# An antibody Fv against a Nocardia NTF2 family protein

A loop tyrosine, touched by both antibody chains, distinguished the site on this target, a nuclear transport factor 2 family protein from Nocardia. Beside it, a second loop displayed an arginine and an aspartate in succession.

Target sequence: MDQTVTAILGAIEADDWTTFAKLVHPYVHWSESGHITRGRTRVMAMLAGRPHNGDSTPPARAYELRDGQVYRWTS

Starting Fv: VH: EVQLVQSGAEVKKPGASVKVSCKASGYDFTVYTIHWVRQAPGQGLEWIGGIFPLNGNTIYRRKFQGRVTMTADTSTSTVYMELSSLRSEDTAVYYCARRDLSPFDYWGQGTLVTVSS VL: DVQVTQSPSSLSASVGDRVTITCRSSQSLYYGDDINLLSWYLHKPGKAPQLLIYEASTRASGVPDRFSGSGSGTDFTLTISSLQPEDFATYYCMQDYDDPRTFGQGTKVEIK

The two are predicted to dock like this:
């Protein structure tokens, strides 16, 4: 699995939003099964509010960088 | 306090290179991208490119591709911009600026680079 | 490249005047969720630029509320409701929608 995807999933798993914010662009387009959440703050809020009962965040099938941070995340 | 402090003014001849430093303090240097913007005399602001200090990833405006190099030294919290093959049209004040959600919320004081024969 | 064009190029005004500056983009700057990726900066000679407005209408921290931004899509306005002595400067819009980031040509606000 891609190192960027692994790092982002690891940050989500650990509730490490400081590391997540380093890796993800402020104006990220975060798509899961066609549902787009826009903005790093809104994505973090969505992900932090997700129950941890055996469902994990799916790895991205594709991503795009801008300013060295993930700008588009598609899973 | 967030501060970006740039190196001093430079005078160069055509064909030379210049390396401008931008030292950051007062925040986590690895969290924000650093961008460079210049203003030639009598002209507006022009974006040159940016660097992410965490991983060294860069983006350059096409007209500077091949002439500009940006690097970061996390041990000193300093970004460098080197511009080569200087021409008189490169005479400008060069600014570094950091970026988070609010774009370019803090700027360096500017560095005058003068290119003259 | 996305081009942004400011109007007017310069204006003369007195302290207390209401000032409006427009910025027009060659492409829509609409990001989504009522957010447009257009920012405004104040620049005085010998000083660094200062961020005033981002996301078209959000004031940056510490910026007085006499500064307001509005607009959507391709047309944007910076308004200074009552001009103060420290507001005589050149103002720039910048689009942050696409690379390269591009600035308007600037609007110089001069004392009458």
């Amino acid at each position: 699995m891609d190192q960027t995807v692994t790092a982002i999933l690891g940050a989500i798993e650990a509730d490490d939003w400081t590391t997540f914010a380093k890796l993800v662009h402020p104006y990220v387009h975060w798509s899961e099964s066609g549902h787009i959440t826009r903005g790093r703050t809104r994505v973090m809020a969505m992900l932090a509010g997700r129950p941890h009962n055996g469902d994990s965040t799916p790895p991205a099938r594709a991503y795009e960088l801008r300013d060295g941070q993930v700008y588009r995340w598609t899973s | 306090e967030v501060q970006l402090v740039q190196s001093g003014a430079e005078v160069k001849k055509p064909g030379a290179s210049v390396k401008v430093s931008c030292k950051a303090s007062g925040y986590d240097f690895t969290v924000y991208t650093i961008h460079w913007v210049r203003q030639a005399p009598g002209q507006g602001l022009e974006w040159i490119g940016g660097i992410f200090p965490l991983n060294g990833n860069t983006i350059y405006r096409r007209k500077f591709q091949g002439r500009v190099t940006m690097t970061a030294d996390t041990s000193t919290s300093t970004v460098y911009m080197e511009l080569s093959s200087l021409r008189s049209e490169d005479t400008a004040v060069y600014y570094c600026a950091r970026r988070d959600l609010s774009p370019f919320d803090y700027w360096g004081q500017g560095t005058l680079v003068t290119v003259s024969s | 490249d996305v081009q942004v064009t400011q109007s007017p190029s310069s204006l003369s005004a007195s302290v207390g005047d209401r000032v409006t500056i427009t910025c027009r983009s060659s492409q829509s700057l609409y990001y989504g969720d009522d957010i447009n990726l257009l920012s405004w900066y104040l620049h005085k000679p010998g000083k660094a630029p200062q961020l005033l407005i981002y996301e078209a209408s959000t004031r940056a921290s510490g910026v007085p509320d006499r500064f307001s931004g509005s607009g959507s899509g391709t047309d944007f306005t910076l308004t200074i409701s009552s001009l103060q002595p420290e507001d005589f400067a050149t103002y720039y819009c910048m689009q942050d929608y696409d690379d390269p980031r591009t600035f308007g040509q600037g609007t110089k606000v001069e004392i009458k």

All structures and binding effects described here were computed, and however plausible, none was measured. Numbering runs sequentially along each chain. Each candidate was made from, and compared with, the best design so far, called the parent.

## Light-chain D99E

Light-chain D99, in CDR-L3, formed a salt bridge with target R66 and lay near target D67. Lengthening it to glutamate made predicted affinity fall sharply, and no reliable pose emerged. Since the charge was unchanged, the carboxylate's placement probably mattered.

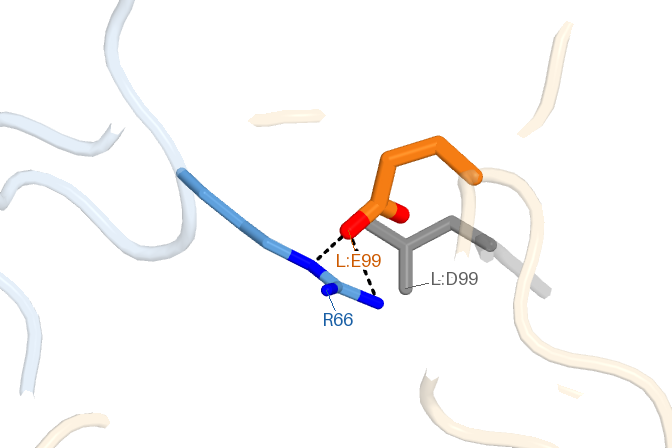
Light-chain D99E beside target R66, with the old side chain gray, the new one orange and the target blue. Throughout, dashed lines are the polar contacts of just the one model drawn; the text goes by what most predictions agree on, which may be fewer bonds.

## Heavy-chain R99I with light-chain Y31L

Heavy-chain R99, in CDR-H3, grazed target H25, P26, Y27 and D67. Light-chain Y31, in CDR-L1, lay against target Y27, H29 and R38 and hydrogen-bonded to the target backbone. With both replaced, predicted affinity fell steeply. The complex could not be modelled confidently, and this candidate did not separate the two effects.

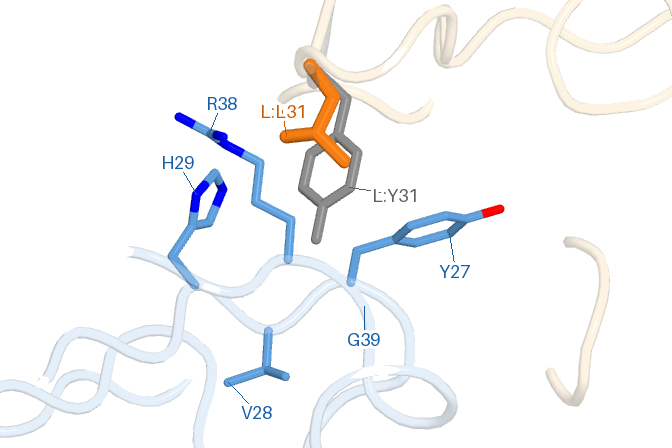
Light-chain Y31L overlaid on the parent's pose, with target Y27, V28, H29, R38 and G39.

## Light-chain D33S and Y54W

Light-chain D33, in CDR-L1, paired with target R42, while the framework residue Y54 brushed target Y27. Predicted affinity held about level. Both replacements made only marginal contact, suggesting that the salt bridge contributed little. Neither was kept.

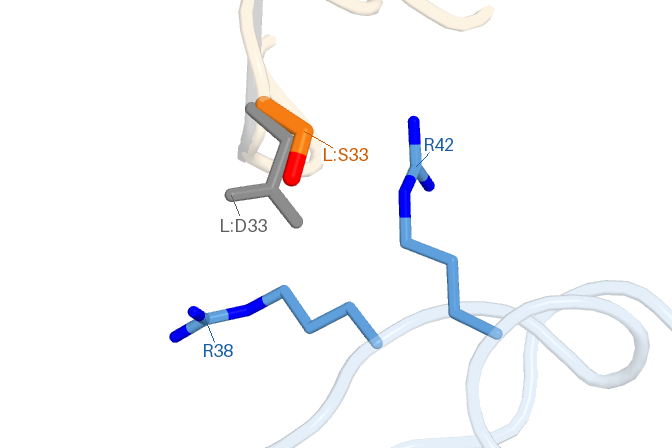
Light-chain D33S with target R38 and R42.

## Heavy-chain R99I

This candidate changed only the arginine that skirted target H25, P26, Y27 and D67. A large fall in predicted affinity followed, leaving the pose uncertain. Such light contacts did not explain the loss, though the charge may have complemented target D67. This mutation alone could have accounted for the earlier double mutant's result.

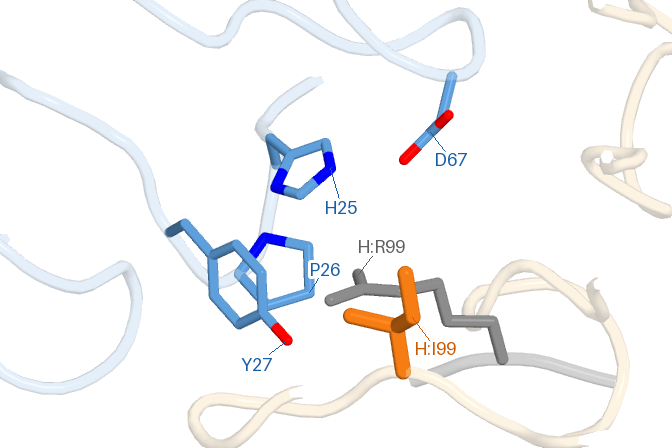
Heavy-chain R99I with target H25, P26, Y27 and D67.

## Light-chain L37F, D96L and R101M

Light-chain L37, in CDR-L1, rested on target Y27. In CDR-L3, D96 and R101 formed salt bridges with target R66 and D67, respectively. Predicted affinity fell far below the parent's, with no dependable pose. Removing both charged partners was a plausible cause, but the bulkier phenylalanine could also have contributed.

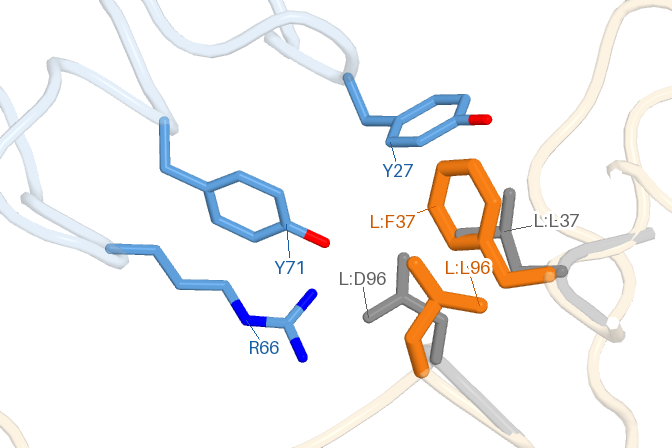
Light-chain D96L and L37F overlaid on the parent's pose, with target Y27, R66 and Y71.

## Heavy-chain T33N and L54F with light-chain Y31F

Heavy-chain T33, in CDR-H1, touched target D67, and L54, in CDR-H2, leaned on target K22. Light-chain Y31 hydrogen-bonded to the backbone of target Y27, V28 and G39. Together the mutations brought a large rise in predicted affinity, and this candidate replaced the starting Fv as parent.

Heavy-chain N33 added a hydrogen bond to the backbone of target D67, and F54 stayed against target K22, although heavy-chain V31 lost its packing there. Light-chain F31 gave up the hydrogen bonds but kept the ring contacts. The new amide bond to the target may have helped, but the gain belonged to the set.

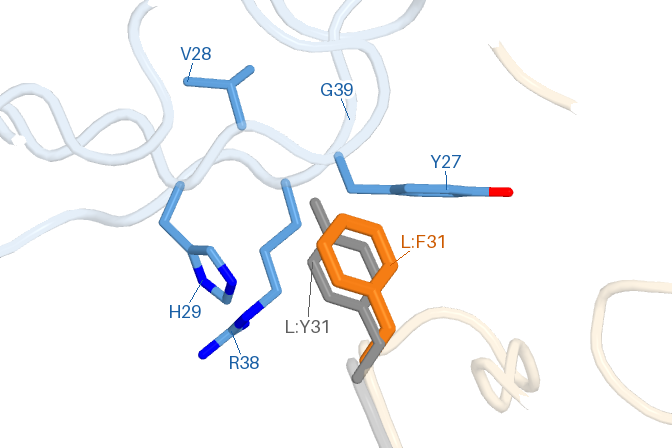
Light-chain Y31F with target Y27, V28, H29, R38 and G39.

## Heavy-chain R99S with light-chain F31N and D96S

In the new parent, heavy-chain R99 formed a salt bridge with target D67, as light-chain D96 did with target R66. Light-chain F31 covered target Y27, H29, R38 and G39. Predicted affinity fell heavily, and the binding geometry was unresolved. Losing the arginine again seemed a likely cause, perhaps compounded by losing the ring.

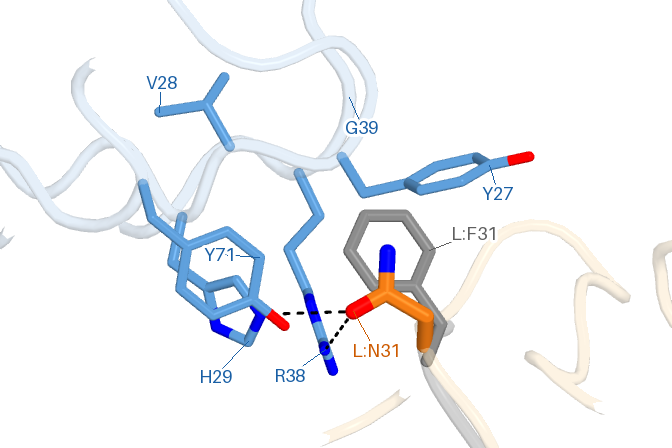
Light-chain F31N with target Y27, H29, R38 and G39.

## Light-chain D96P

Light-chain D96 held target R66 through both a salt bridge and a backbone hydrogen bond. With proline there, predicted affinity rose, and the mutation was carried forward.

The salt bridge disappeared, but the backbone bond survived. Heavy-chain R99 and S102 gained hydrogen bonds to target Q69 and Y27, respectively. Proline restricts backbone motion and may have settled CDR-L3 in a shape that also suited neighbouring CDR-H3.

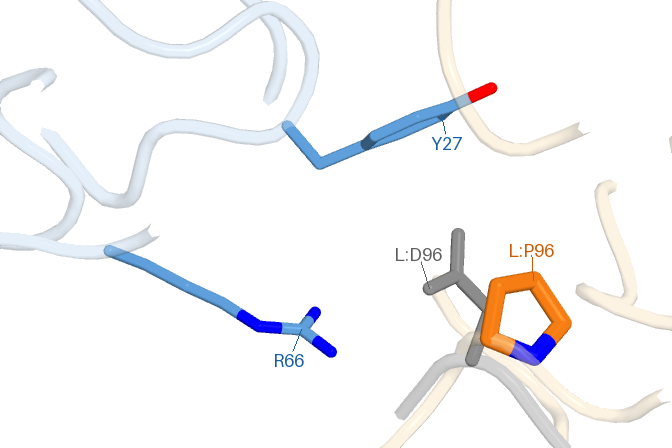
Light-chain D96P with target Y27 and R66.

## Heavy-chain N57T with light-chain L37W

Heavy-chain N57, in CDR-H2, hydrogen-bonded to the backbone of target G68, and light-chain L37 contacted target Y27. Predicted affinity fell for this pair.

The threonine touched G68 without that bond. The tryptophan additionally reached target R66, and light-chain D33 paired with target R38, but heavy-chain S102 lost its bond to target Y27. Crowding by the indole, loss of the amide, or both could have been responsible.

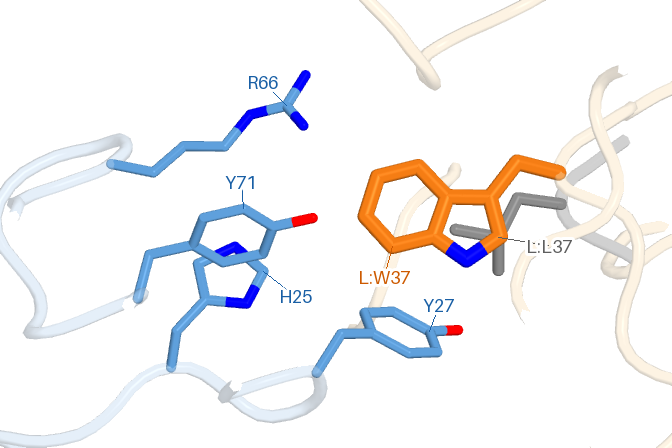
Light-chain L37W with target H25, Y27, R66 and Y71.

## Heavy-chain N57I and S102A with light-chain F31Y

Heavy-chain N57 and S102 hydrogen-bonded to target G68 and Y27, respectively, while light-chain F31 sat against the patch around target H29. Predicted affinity was essentially unchanged, and the parent stayed. Both heavy-chain bonds vanished as the tyrosine regained its bonds to the target backbone. Either these effects cancelled or each was small.

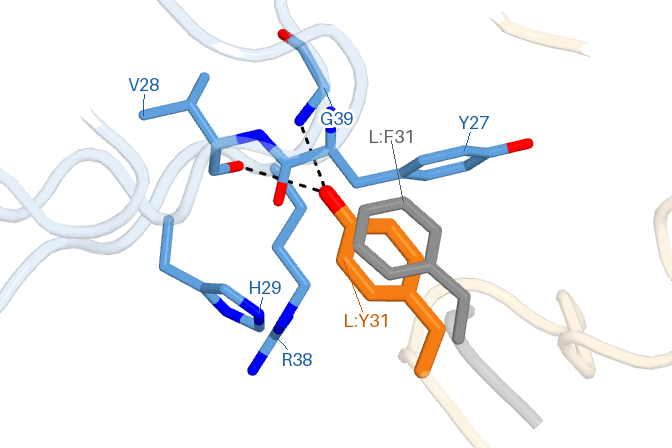
Light-chain F31Y with target Y27, V28, H29, R38 and G39.

## Heavy-chain N33S

Heavy-chain N33 pressed against target D67 and hydrogen-bonded to its backbone. On substitution with serine, predicted affinity fell. The shorter side chain scarcely reached D67, although heavy-chain R99 now packed against that residue. Asparagine's reach therefore appeared useful, beyond its polarity alone.

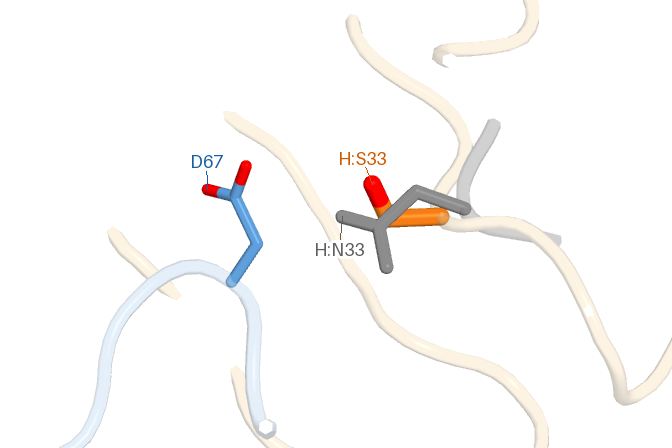
Heavy-chain N33S with target D67.

## Heavy-chain I59K with light-chain R101D

Heavy-chain I59, in CDR-H2, lay at the fringe of target D67. Light-chain R101 paired with that aspartate, close to target R66. The result was a steep fall in predicted affinity.

The lysine formed its own salt bridge with target D67 but approached the like-charged R66, which the new aspartate hardly touched. Heavy-chain N57 and R99 also lost hydrogen bonds. Relocating the positive charge apparently disturbed the wider polar network.

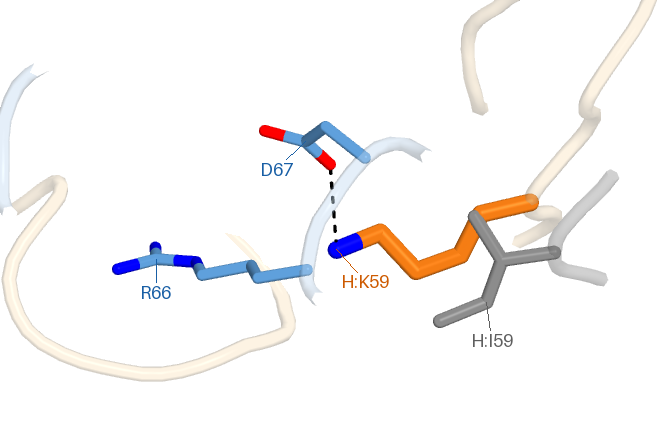
Heavy-chain I59K with target R66 and D67.

## Light-chain F31Y

Light-chain F31, lying against target Y27, H29, R38 and G39, was now changed alone. Predicted affinity barely moved, so phenylalanine remained. The added hydroxyl bonded to the backbone of target Y27, V28 and G39, perhaps only repaying the cost of removing it from water.

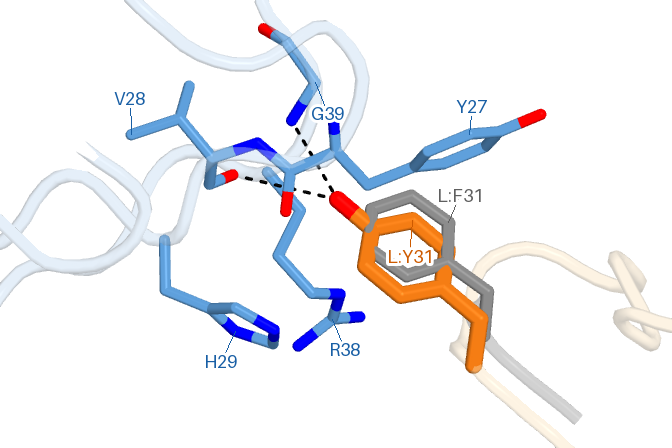
Light-chain F31Y beside target Y27, V28, H29, R38 and G39.

## Heavy-chain D28Q

Heavy-chain D28, in CDR-H1, made only glancing contact with target K22 in this parent. Glutamine left predicted affinity about the same and was not adopted. It found no stable partner, and heavy-chain T30 lost its hydrogen bond to target K22, suggesting that polar contacts with this lysine counted for little.

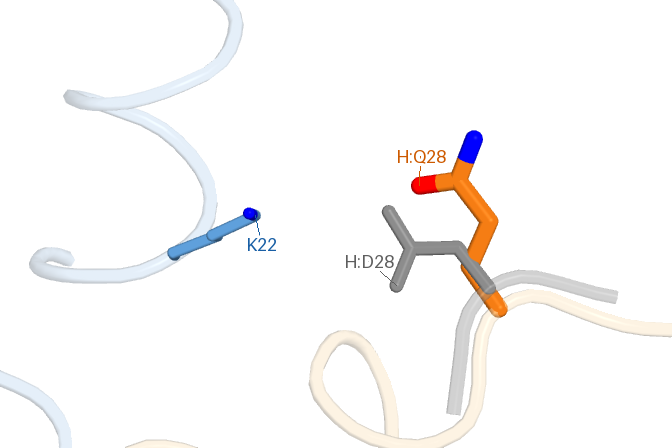
Heavy-chain D28Q with target K22.

## Heavy-chain R99E with light-chain F31Y

Heavy-chain R99 engaged target D67 and Q69, while light-chain F31 occupied the patch around target H29. Predicted affinity fell sharply, and no trustworthy pose was obtained. Because F31Y alone had been neutral, the charge reversal was the probable cause, presumably through repulsion from target D67.

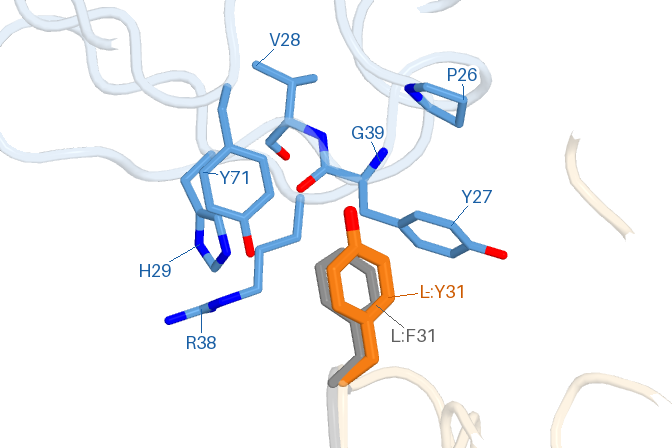
Light-chain F31Y overlaid on the parent's pose, with target Y27, H29, R38 and G39.

## Heavy-chain V31A with light-chain F31W

Heavy-chain V31, in CDR-H1, only skimmed target K22, whereas light-chain F31 packed against target Y27, H29, R38 and G39. Predicted affinity rose, and both mutations were kept.

The alanine remained peripheral. The tryptophan preserved the packing and added hydrogen bonds to target H29 and the backbone of target Y27. Its broad ring and NH donor made it the likelier contributor, although neither mutation was tested alone.

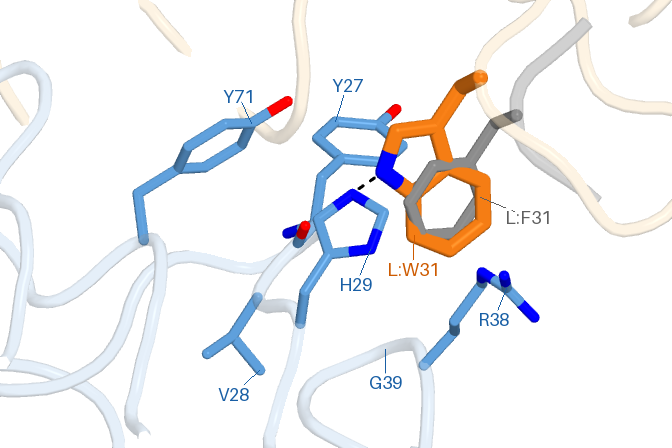
Light-chain F31W with target Y27, H29, R38 and G39.

## The final design and the target's preferences

The best design combined heavy-chain V31A, T33N and L54F with light-chain Y31W and D96P. Its interface was modelled confidently, and its predicted affinity stood far above that of the starting Fv.

Final Fv: VH: EVQLVQSGAEVKKPGASVKVSCKASGYDFTAYNIHWVRQAPGQGLEWIGGIFPFNGNTIYRRKFQGRVTMTADTSTSTVYMELSSLRSEDTAVYYCARRDLSPFDYWGQGTLVTVSS VL: DVQVTQSPSSLSASVGDRVTITCRSSQSLYWGDDINLLSWYLHKPGKAPQLLIYEASTRASGVPDRFSGSGSGTDFTLTISSLQPEDFATYYCMQPYDDPRTFGQGTKVEIK

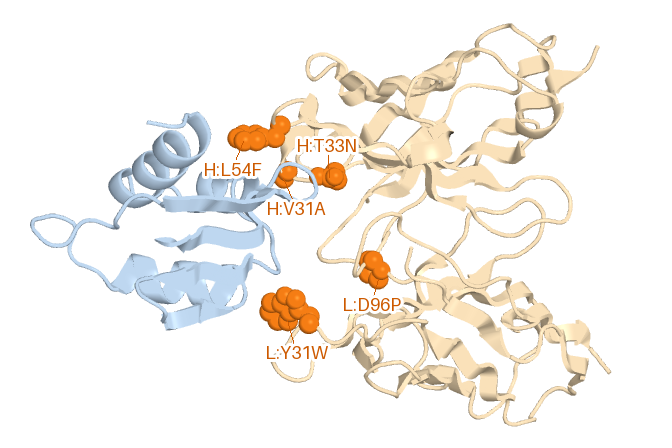
The final complex, with the target pale blue, the binder pale orange and side chains differing from the start as orange spheres.

At the target's R66–Q69 loop, the predictions favored precisely placed polar groups: arginine at heavy-chain 99, asparagine at heavy-chain 33 and aspartate at light-chain 99. Light-chain 96 did better with proline than with a salt-bridging aspartate. Light-chain R101 also seemed worth keeping, though it was changed only in combinations.

Around target Y27 and H29, they favored an aromatic ring at light-chain 31, where phenylalanine and tyrosine were comparable and tryptophan was probably best. Heavy-chain L101 and light-chain L37 and E55 helped enclose target Y27. Heavy-chain F52 and F54 supplied aromatic packing against target K22, while polar contacts with target K22 and R42 appeared dispensable.

The changes to avoid, by these predictions, were replacing heavy-chain R99, shortening heavy-chain N33, lengthening light-chain D99 and relocating the positive charge facing target D67.